The target is a globin-sensor domain-containing protein from Pseudomonas.

Target sequence: MMKTISYYRLLPDSMSEEDVVNEFYELLNEVQDFAILKHDFLEALLELSDRQWHTYRQLRQPLKGQIEKILIDWWDGFDLTFAEGSIVVAAHLGLVELFDFISSRKTTDLSPEVAVEIKKSIAELSDNIADPYNGMSVQRT

Starting minibinder sequence: SGPWEMALDYAKERFFERASKLLSEEEARDLVERVTRWAEEHFREGLSREEIEEIAQEFLEEYEARLSPEDARKLFNAIKRAIHSALFYLKYIQ

Predicted structure:
Amino acid sequence: MMKTISYYRLLPDSMSEEDVVNEFYELLNEVQDFAILKHDFLEALLELSDRQWHTYRQLRQPLKGQIEKILIDWWDGFDLTFAEGSIVVAAHLGLVELFDFISSRKTTDLSPEVAVEIKKSIAELSDNIADPYNGMSVQRT
Amino acid sequence: SGPWEMALDYAKERFFERASKLLSEEEARDLVERVTRWAEEHFREGLSREEIEEIAQEFLEEYEARLSPEDARKLFNAIKRAIHSALFYLKYIQ
């Protein structure tokens, strides 16, 4: 892993959209190079997705879809930590295809604790997953 | 114990770390607690970005005179970020 988890934790609180997007692409290059482990990737994504949310803009394609593909490819229905983190990332970034994939998992392919978490997430997010800012008013004087 | 509670706890820890570089540990702990309590009371209100910035400025006022302009700006951004994160996570904890 060329960058450590500490690197992502120490990124500025306020970043331009361009700088956040560049960090996402550099992270994806580490995946392509087999230079990062599954849970380290998730932790880095959590840091970057939080910073992206604070730009008040969603990621554009193809980056959004590339992130979704990796998370779907690495999905394990018995890995609660990965499931929980993936749901949080999906909520920050509006990852509709990832959320649809997670929501469609058969309970026989899930541990009990992952199944419970998915059920809660469907109840909490399914109406609004596409808009990470759905809870904020657009304008108040 | 859910993922949103863990995310909130992490956001509070990060806020404490940032605030304690600019304030005493006692002041930082008190600020984190007050911001968290405020967010627990207000997360259902659908506040705008501008309203959140006004709230962050109100929290900053107690400390602003004792900080350099640069440090005051750092503390303001830390407070604003903490409010945003808490409001985001709290709506999914229930």

All structures and outcomes below come from computed predictions, not from measurements.

## Candidate 1: R49G

R49G, in binder helix 3, is strongly disfavored by the calculation. The arginine rests against target Y56, and with glycine in its place the binder cannot be positioned reliably. Losing that contact may be responsible, as may the flexibility that glycine brings to a helix. The starting design remains the running best.

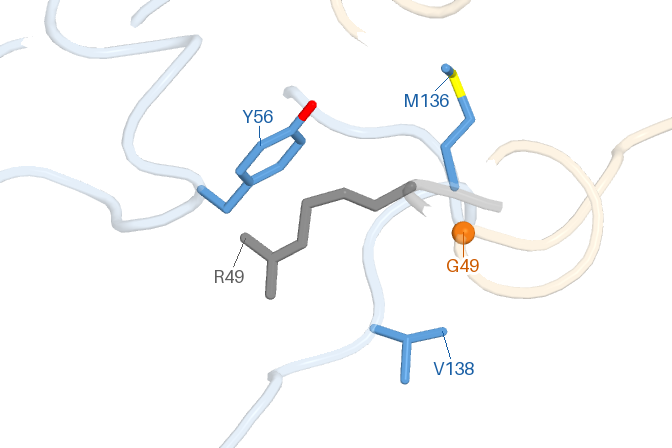
R49G is shown with target Y56, M136 and V138, with the old side chain in gray, the new one in orange and target residues in blue. The close-ups each come from a single predicted structure, whose polar contacts are dashed; the description keeps to bonds found in a majority of the models.

## Candidate 2: Y10W

Y10W, in binder helix 1, comes out behind in the prediction and is not kept. Tyrosine touches and hydrogen-bonds to target E47, whereas tryptophan lies across L46, E47 and D50 without that bond. Among other shifts, binder R14 gains a salt bridge to target E47, and binder F88 loses contact with target H92. Broader packing apparently does not make up for what is lost.

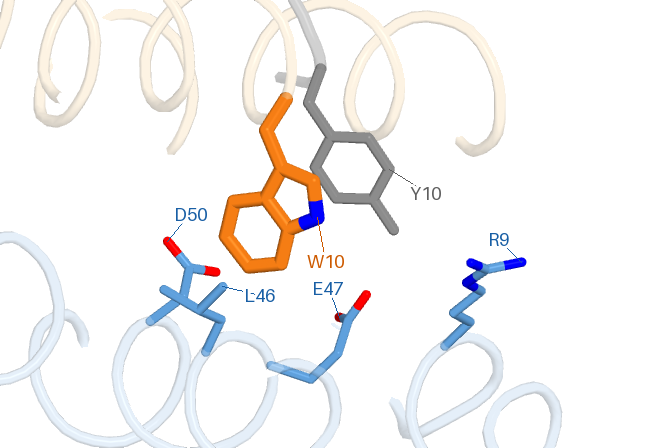
Y10W is shown with target R9, L46, E47 and D50.

## Candidate 3: F88R

F88R, in binder helix 4, is expected to hurt severely and is discarded. The phenylalanine sits against target W53, A91 and H92, and the arginine variant yields no dependable model of the complex. This largely aromatic and nonpolar patch probably accommodates a charged group poorly.

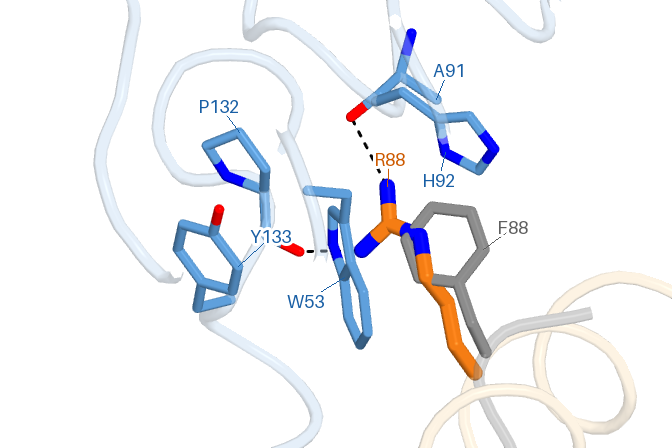
F88R is shown with target W53, A91, H92, P132 and Y133.

## Candidate 4: E45K

E45K, in a binder loop, comes out level with the running best and is not adopted. Neither residue keeps a consistent contact with the target, which may explain why reversing the charge is tolerated. A backbone hydrogen bond appears between binder L47 and target S137, without evident benefit.

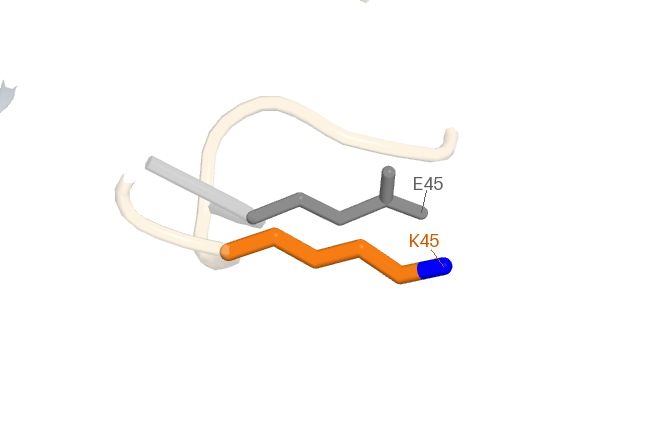
E45K is shown with no target residue near enough to draw.

## Candidate 5: F88V

F88V falls far behind in the prediction, so the binder keeps F88. With the ring that meets target W53, A91 and H92 removed, no reliable binding mode emerges. Valine is nonpolar but small, and less suited to a helix. Together with F88R, this suggests that neither hydrophobicity nor length alone can replace the aromatic ring.

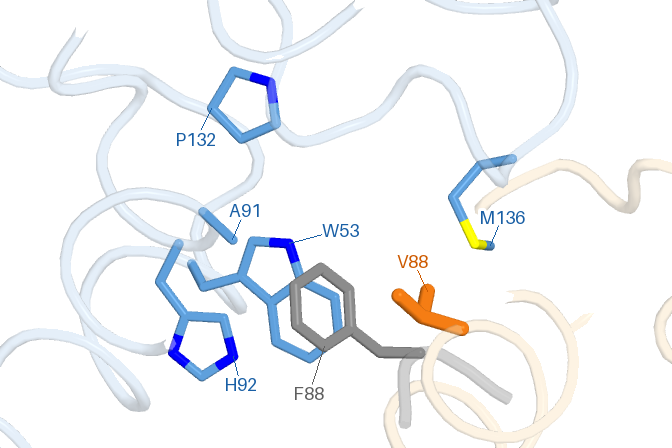
F88V is shown with target W53, A91, H92, P132 and M136.

## Candidate 6: W4R

The calculation heavily disfavors W4R, in binder helix 1, and the edit is dropped. Tryptophan covers target V88 and A91 and donates a hydrogen bond to E124. Arginine could in principle pair with that glutamate, yet the binder's placement becomes uncertain, which points to the importance of the nonpolar ring surface.

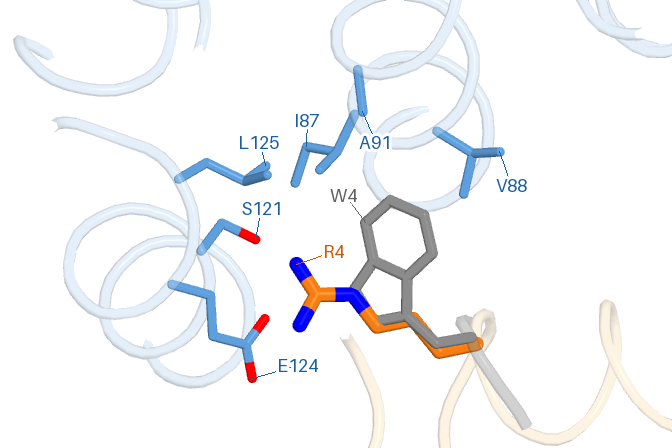
W4R, with the variant laid onto the earlier design's pose, is shown with target I87, V88, A91, S121, E124 and L125.

## Candidate 7: Y10N

Y10N is expected to hurt and is not retained. Asparagine makes no lasting target contact and is probably too short to reach E47 as tyrosine does. Binder R14 exchanges its hydrogen bond to the target R9 backbone for a salt bridge with E47, and binder R18 and R81 gain contacts, but these do not compensate.

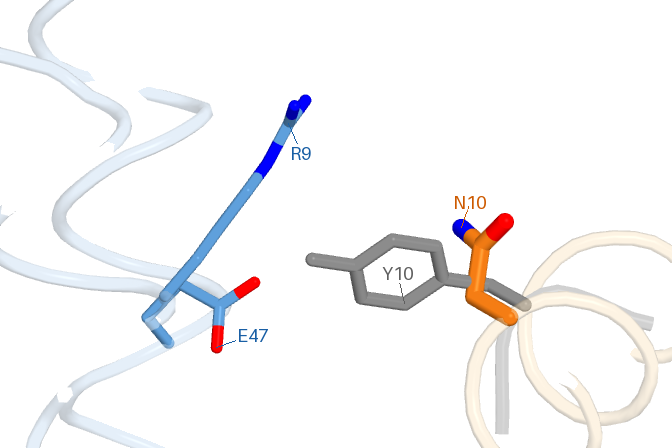
Y10N is shown with target R9 and E47.

## Candidate 8: W4V

W4V comes out far behind in the prediction, leaving the running best unchanged. The variant has no trustworthy docked arrangement. Valine cannot supply tryptophan's hydrogen bond to target E124 and offers much less surface to V88 and A91. Both edits at this position fit a need for a broad ring that also carries a hydrogen-bond donor.

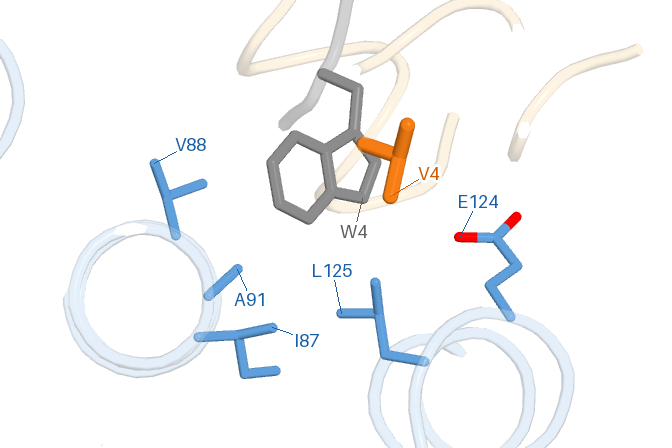
W4V is shown with target I87, V88, A91, E124 and L125.

## Candidate 9: K91R

K91R, in binder helix 4, is favored by the calculation and becomes the running best. Lysine only grazes target N134 and G135, while arginine settles against G135. The charge is unchanged, so the flat guanidinium group may simply fit better against the exposed backbone at this glycine. A salt bridge from binder R14 to target E47 and a backbone hydrogen bond from binder L47 to target S137 also appear, although each occurs in earlier candidates that bring no gain.

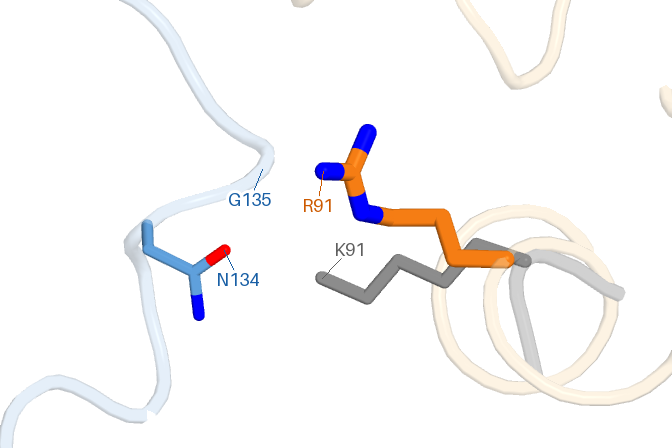
K91R is shown with target N134 and G135.

## Candidate 10: Y89F

Y89F, in binder helix 4, is expected to hurt greatly and is rejected. In the running best, tyrosine both leans on target H92 and hydrogen-bonds to it. Phenylalanine preserves the ring contact but lacks the hydroxyl, so the missing hydrogen bond is the likeliest cause.

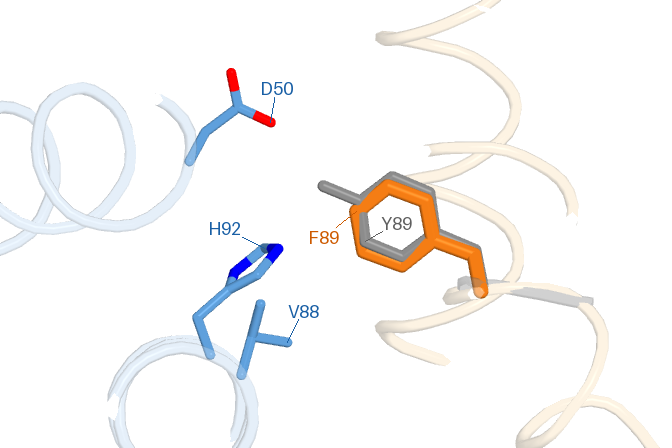
Y89F is shown with target D50, V88 and H92.

## Candidate 11: Y10R

Y10R makes little difference to the prediction, and the binder keeps Y10. Arginine trades the hydrogen bond to target E47 for a salt bridge to E43, while approaching the like-charged target R9. Contacts also shift at binder W4, R18 and R81. Taken with Y10W and Y10N, this suggests that the position benefits from a polar interaction with one of the target's nearby glutamates.

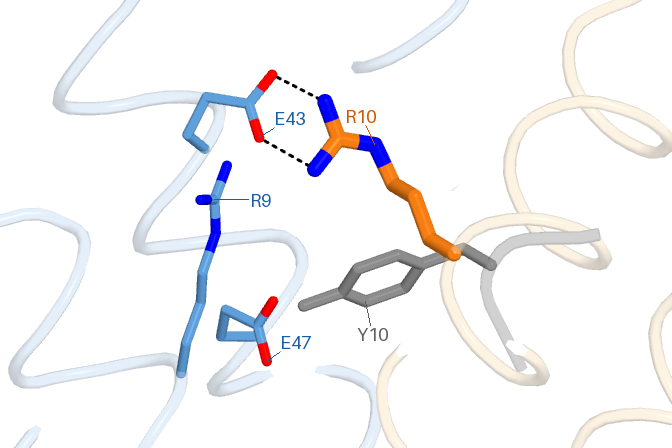
Y10R is shown with target R9, E43 and E47.

## Candidate 12: R81Y

R81Y, in binder helix 4, comes out ahead in the prediction and is carried forward with K91R. Arginine forms salt bridges with target D13 and D50 and a hydrogen bond with H54, but lies close to the positive R51. Tyrosine stays in contact with D13 and H54 and hydrogen-bonds to D50, while binder R14 gains a hydrogen bond to the target L11 backbone. A neutral, polar ring may suit this patch of mixed charge because it engages the acid without repelling R51.

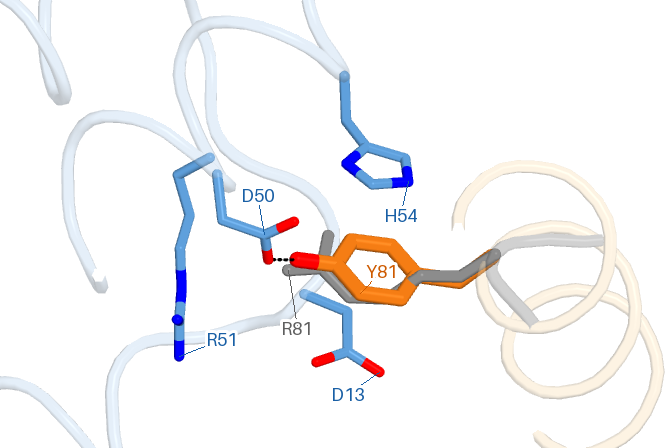
R81Y is shown with target D13, D50, R51 and H54.

## Candidate 13: Y89M

Y89M is sharply disfavored by the calculation and is set aside. Methionine only brushes target H92, giving up tyrosine's hydrogen bond and close packing. Binder R14 also loses its bond to target L11, and binder H84 its contact with target M136. As with Y89F, the result is consistent with a need for the hydroxyl that reaches H92.

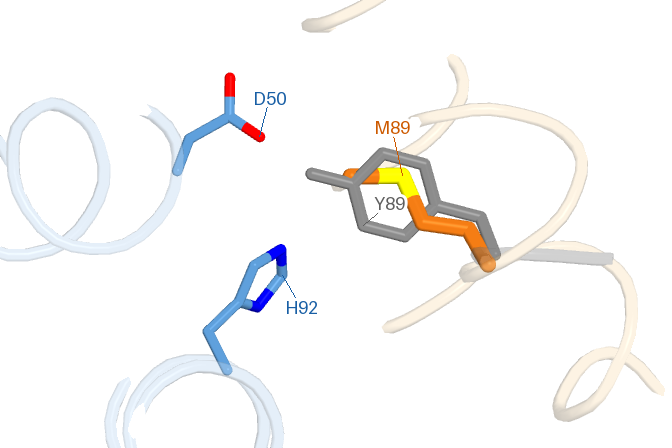
Y89M is shown with target D50 and H92.

## Candidate 14: H84P

H84P, in binder helix 4, is expected to help and joins R81Y/K91R in the running best. Histidine contacts target W53, H54, Y56 and M136 and hydrogen-bonds to Y56, whereas proline meets only W53. The backbone of binder Y81 gains a hydrogen bond to target H54, perhaps because proline, which has no amide hydrogen, frees a nearby carbonyl. The contacts do not fully explain the gain, particularly as proline usually strains a helix.

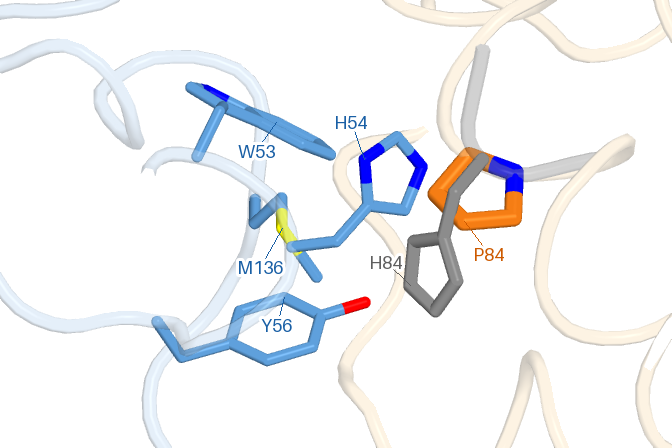
H84P is shown with target W53, H54, Y56 and M136.

## Candidate 15: G46S

G46S, in the binder loop before helix 3, is neutral in the calculation and is not kept. Glycine hydrogen-bonds through its backbone to target S137, while serine bonds to the backbone of M136 and S137. One polar attachment appears to substitute for the other.

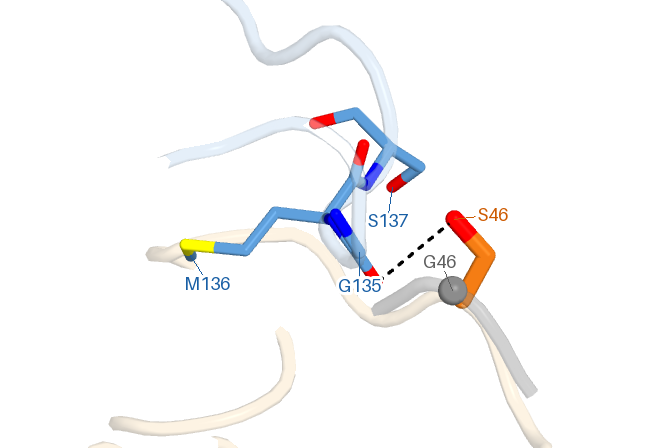
G46S is shown with target G135, M136 and S137.

## Candidate 16: G46N

G46N roughly ties with the running best in the prediction, so glycine stays. Asparagine lies against target G135 in place of glycine's bonds to S137, and binder R91 gains a hydrogen bond to the G135 backbone. These changes may offset each other.

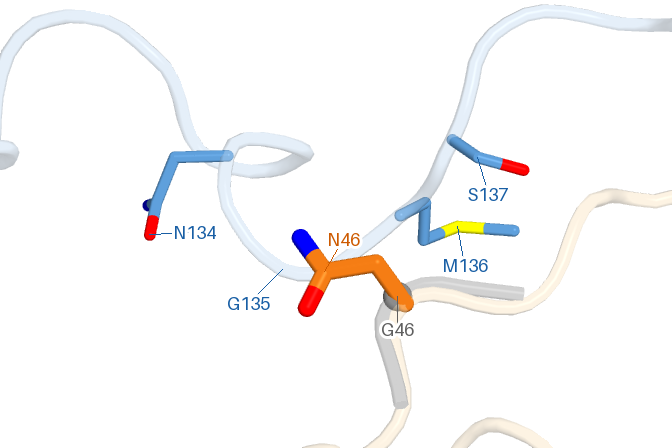
G46N is shown with target N134, G135, M136 and S137.

## Candidate 17: S1Y

S1Y, at the binder's N terminus, is expected neither to help nor to hurt and is left out. Serine makes only glancing contact with target E117 and E124, and tyrosine finds no stable partner, plausibly because the chain end is mobile.

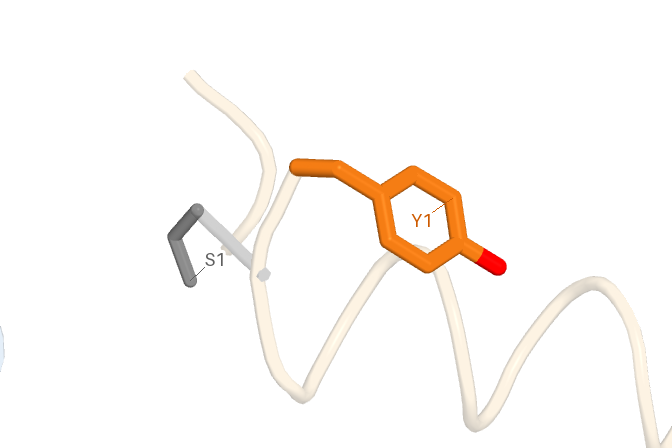
S1Y is shown with the old binder laid onto the new pose and no target residue near enough to draw.

## Candidate 18: E50S

E50S, in binder helix 3, leaves the prediction about the same and is not carried forward. Glutamate only skims target Q139, and serine makes no persistent contact, so this side chain seems peripheral to the interface.

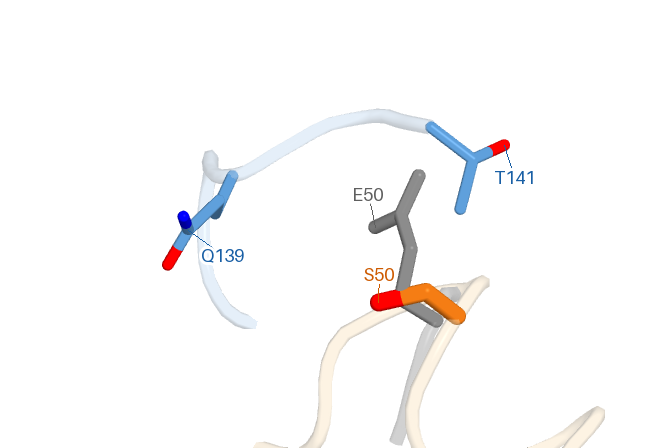
E50S is shown with target Q139 and T141.

## Final design and target preferences

The overall best design is R81Y/H84P/K91R, which comes out far ahead of the starting design and has a confidently predicted interface.

Final sequence: SGPWEMALDYAKERFFERASKLLSEEEARDLVERVTRWAEEHFREGLSREEIEEIAQEFLEEYEARLSPEDARKLFNAIKYAIPSALFYLRYIQ

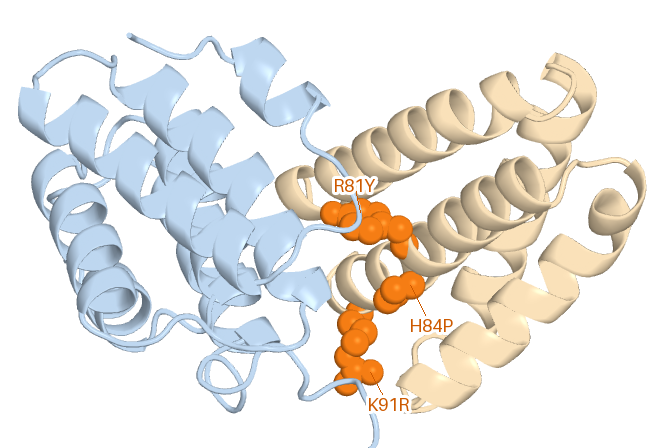
The final complex is shown with the target in pale blue, the binder in pale orange and the R81Y/H84P/K91R side chains as orange spheres.

The predictions favor an interface built on aromatic residues in binder helices 1 and 4. W4 supplies a broad ring for target V88 and A91 and a donor for E124, F88 supplies a nonpolar ring for target W53, A91 and H92, and Y89 supplies a hydroxyl for target H92. Binder R49, against target Y56, is also worth keeping, although glycine is the only alternative tested.

Around these anchors, the calculation prefers a neutral tyrosine at binder position 81, beside target D13, D50 and H54. It also prefers proline over histidine at 84, against target W53, and arginine over lysine at 91, against target G135. Binder position 10 does best with a long polar side chain, tyrosine or arginine, that bonds to target E47 or E43. Binder positions 1, 45, 46 and 50 tolerate the edits tried without gaining from them.

The predictions argue against placing valine or arginine at binder position 4 or 88, removing the hydroxyl at 89, introducing glycine at 49, or leaving position 10 without a polar bond to the target.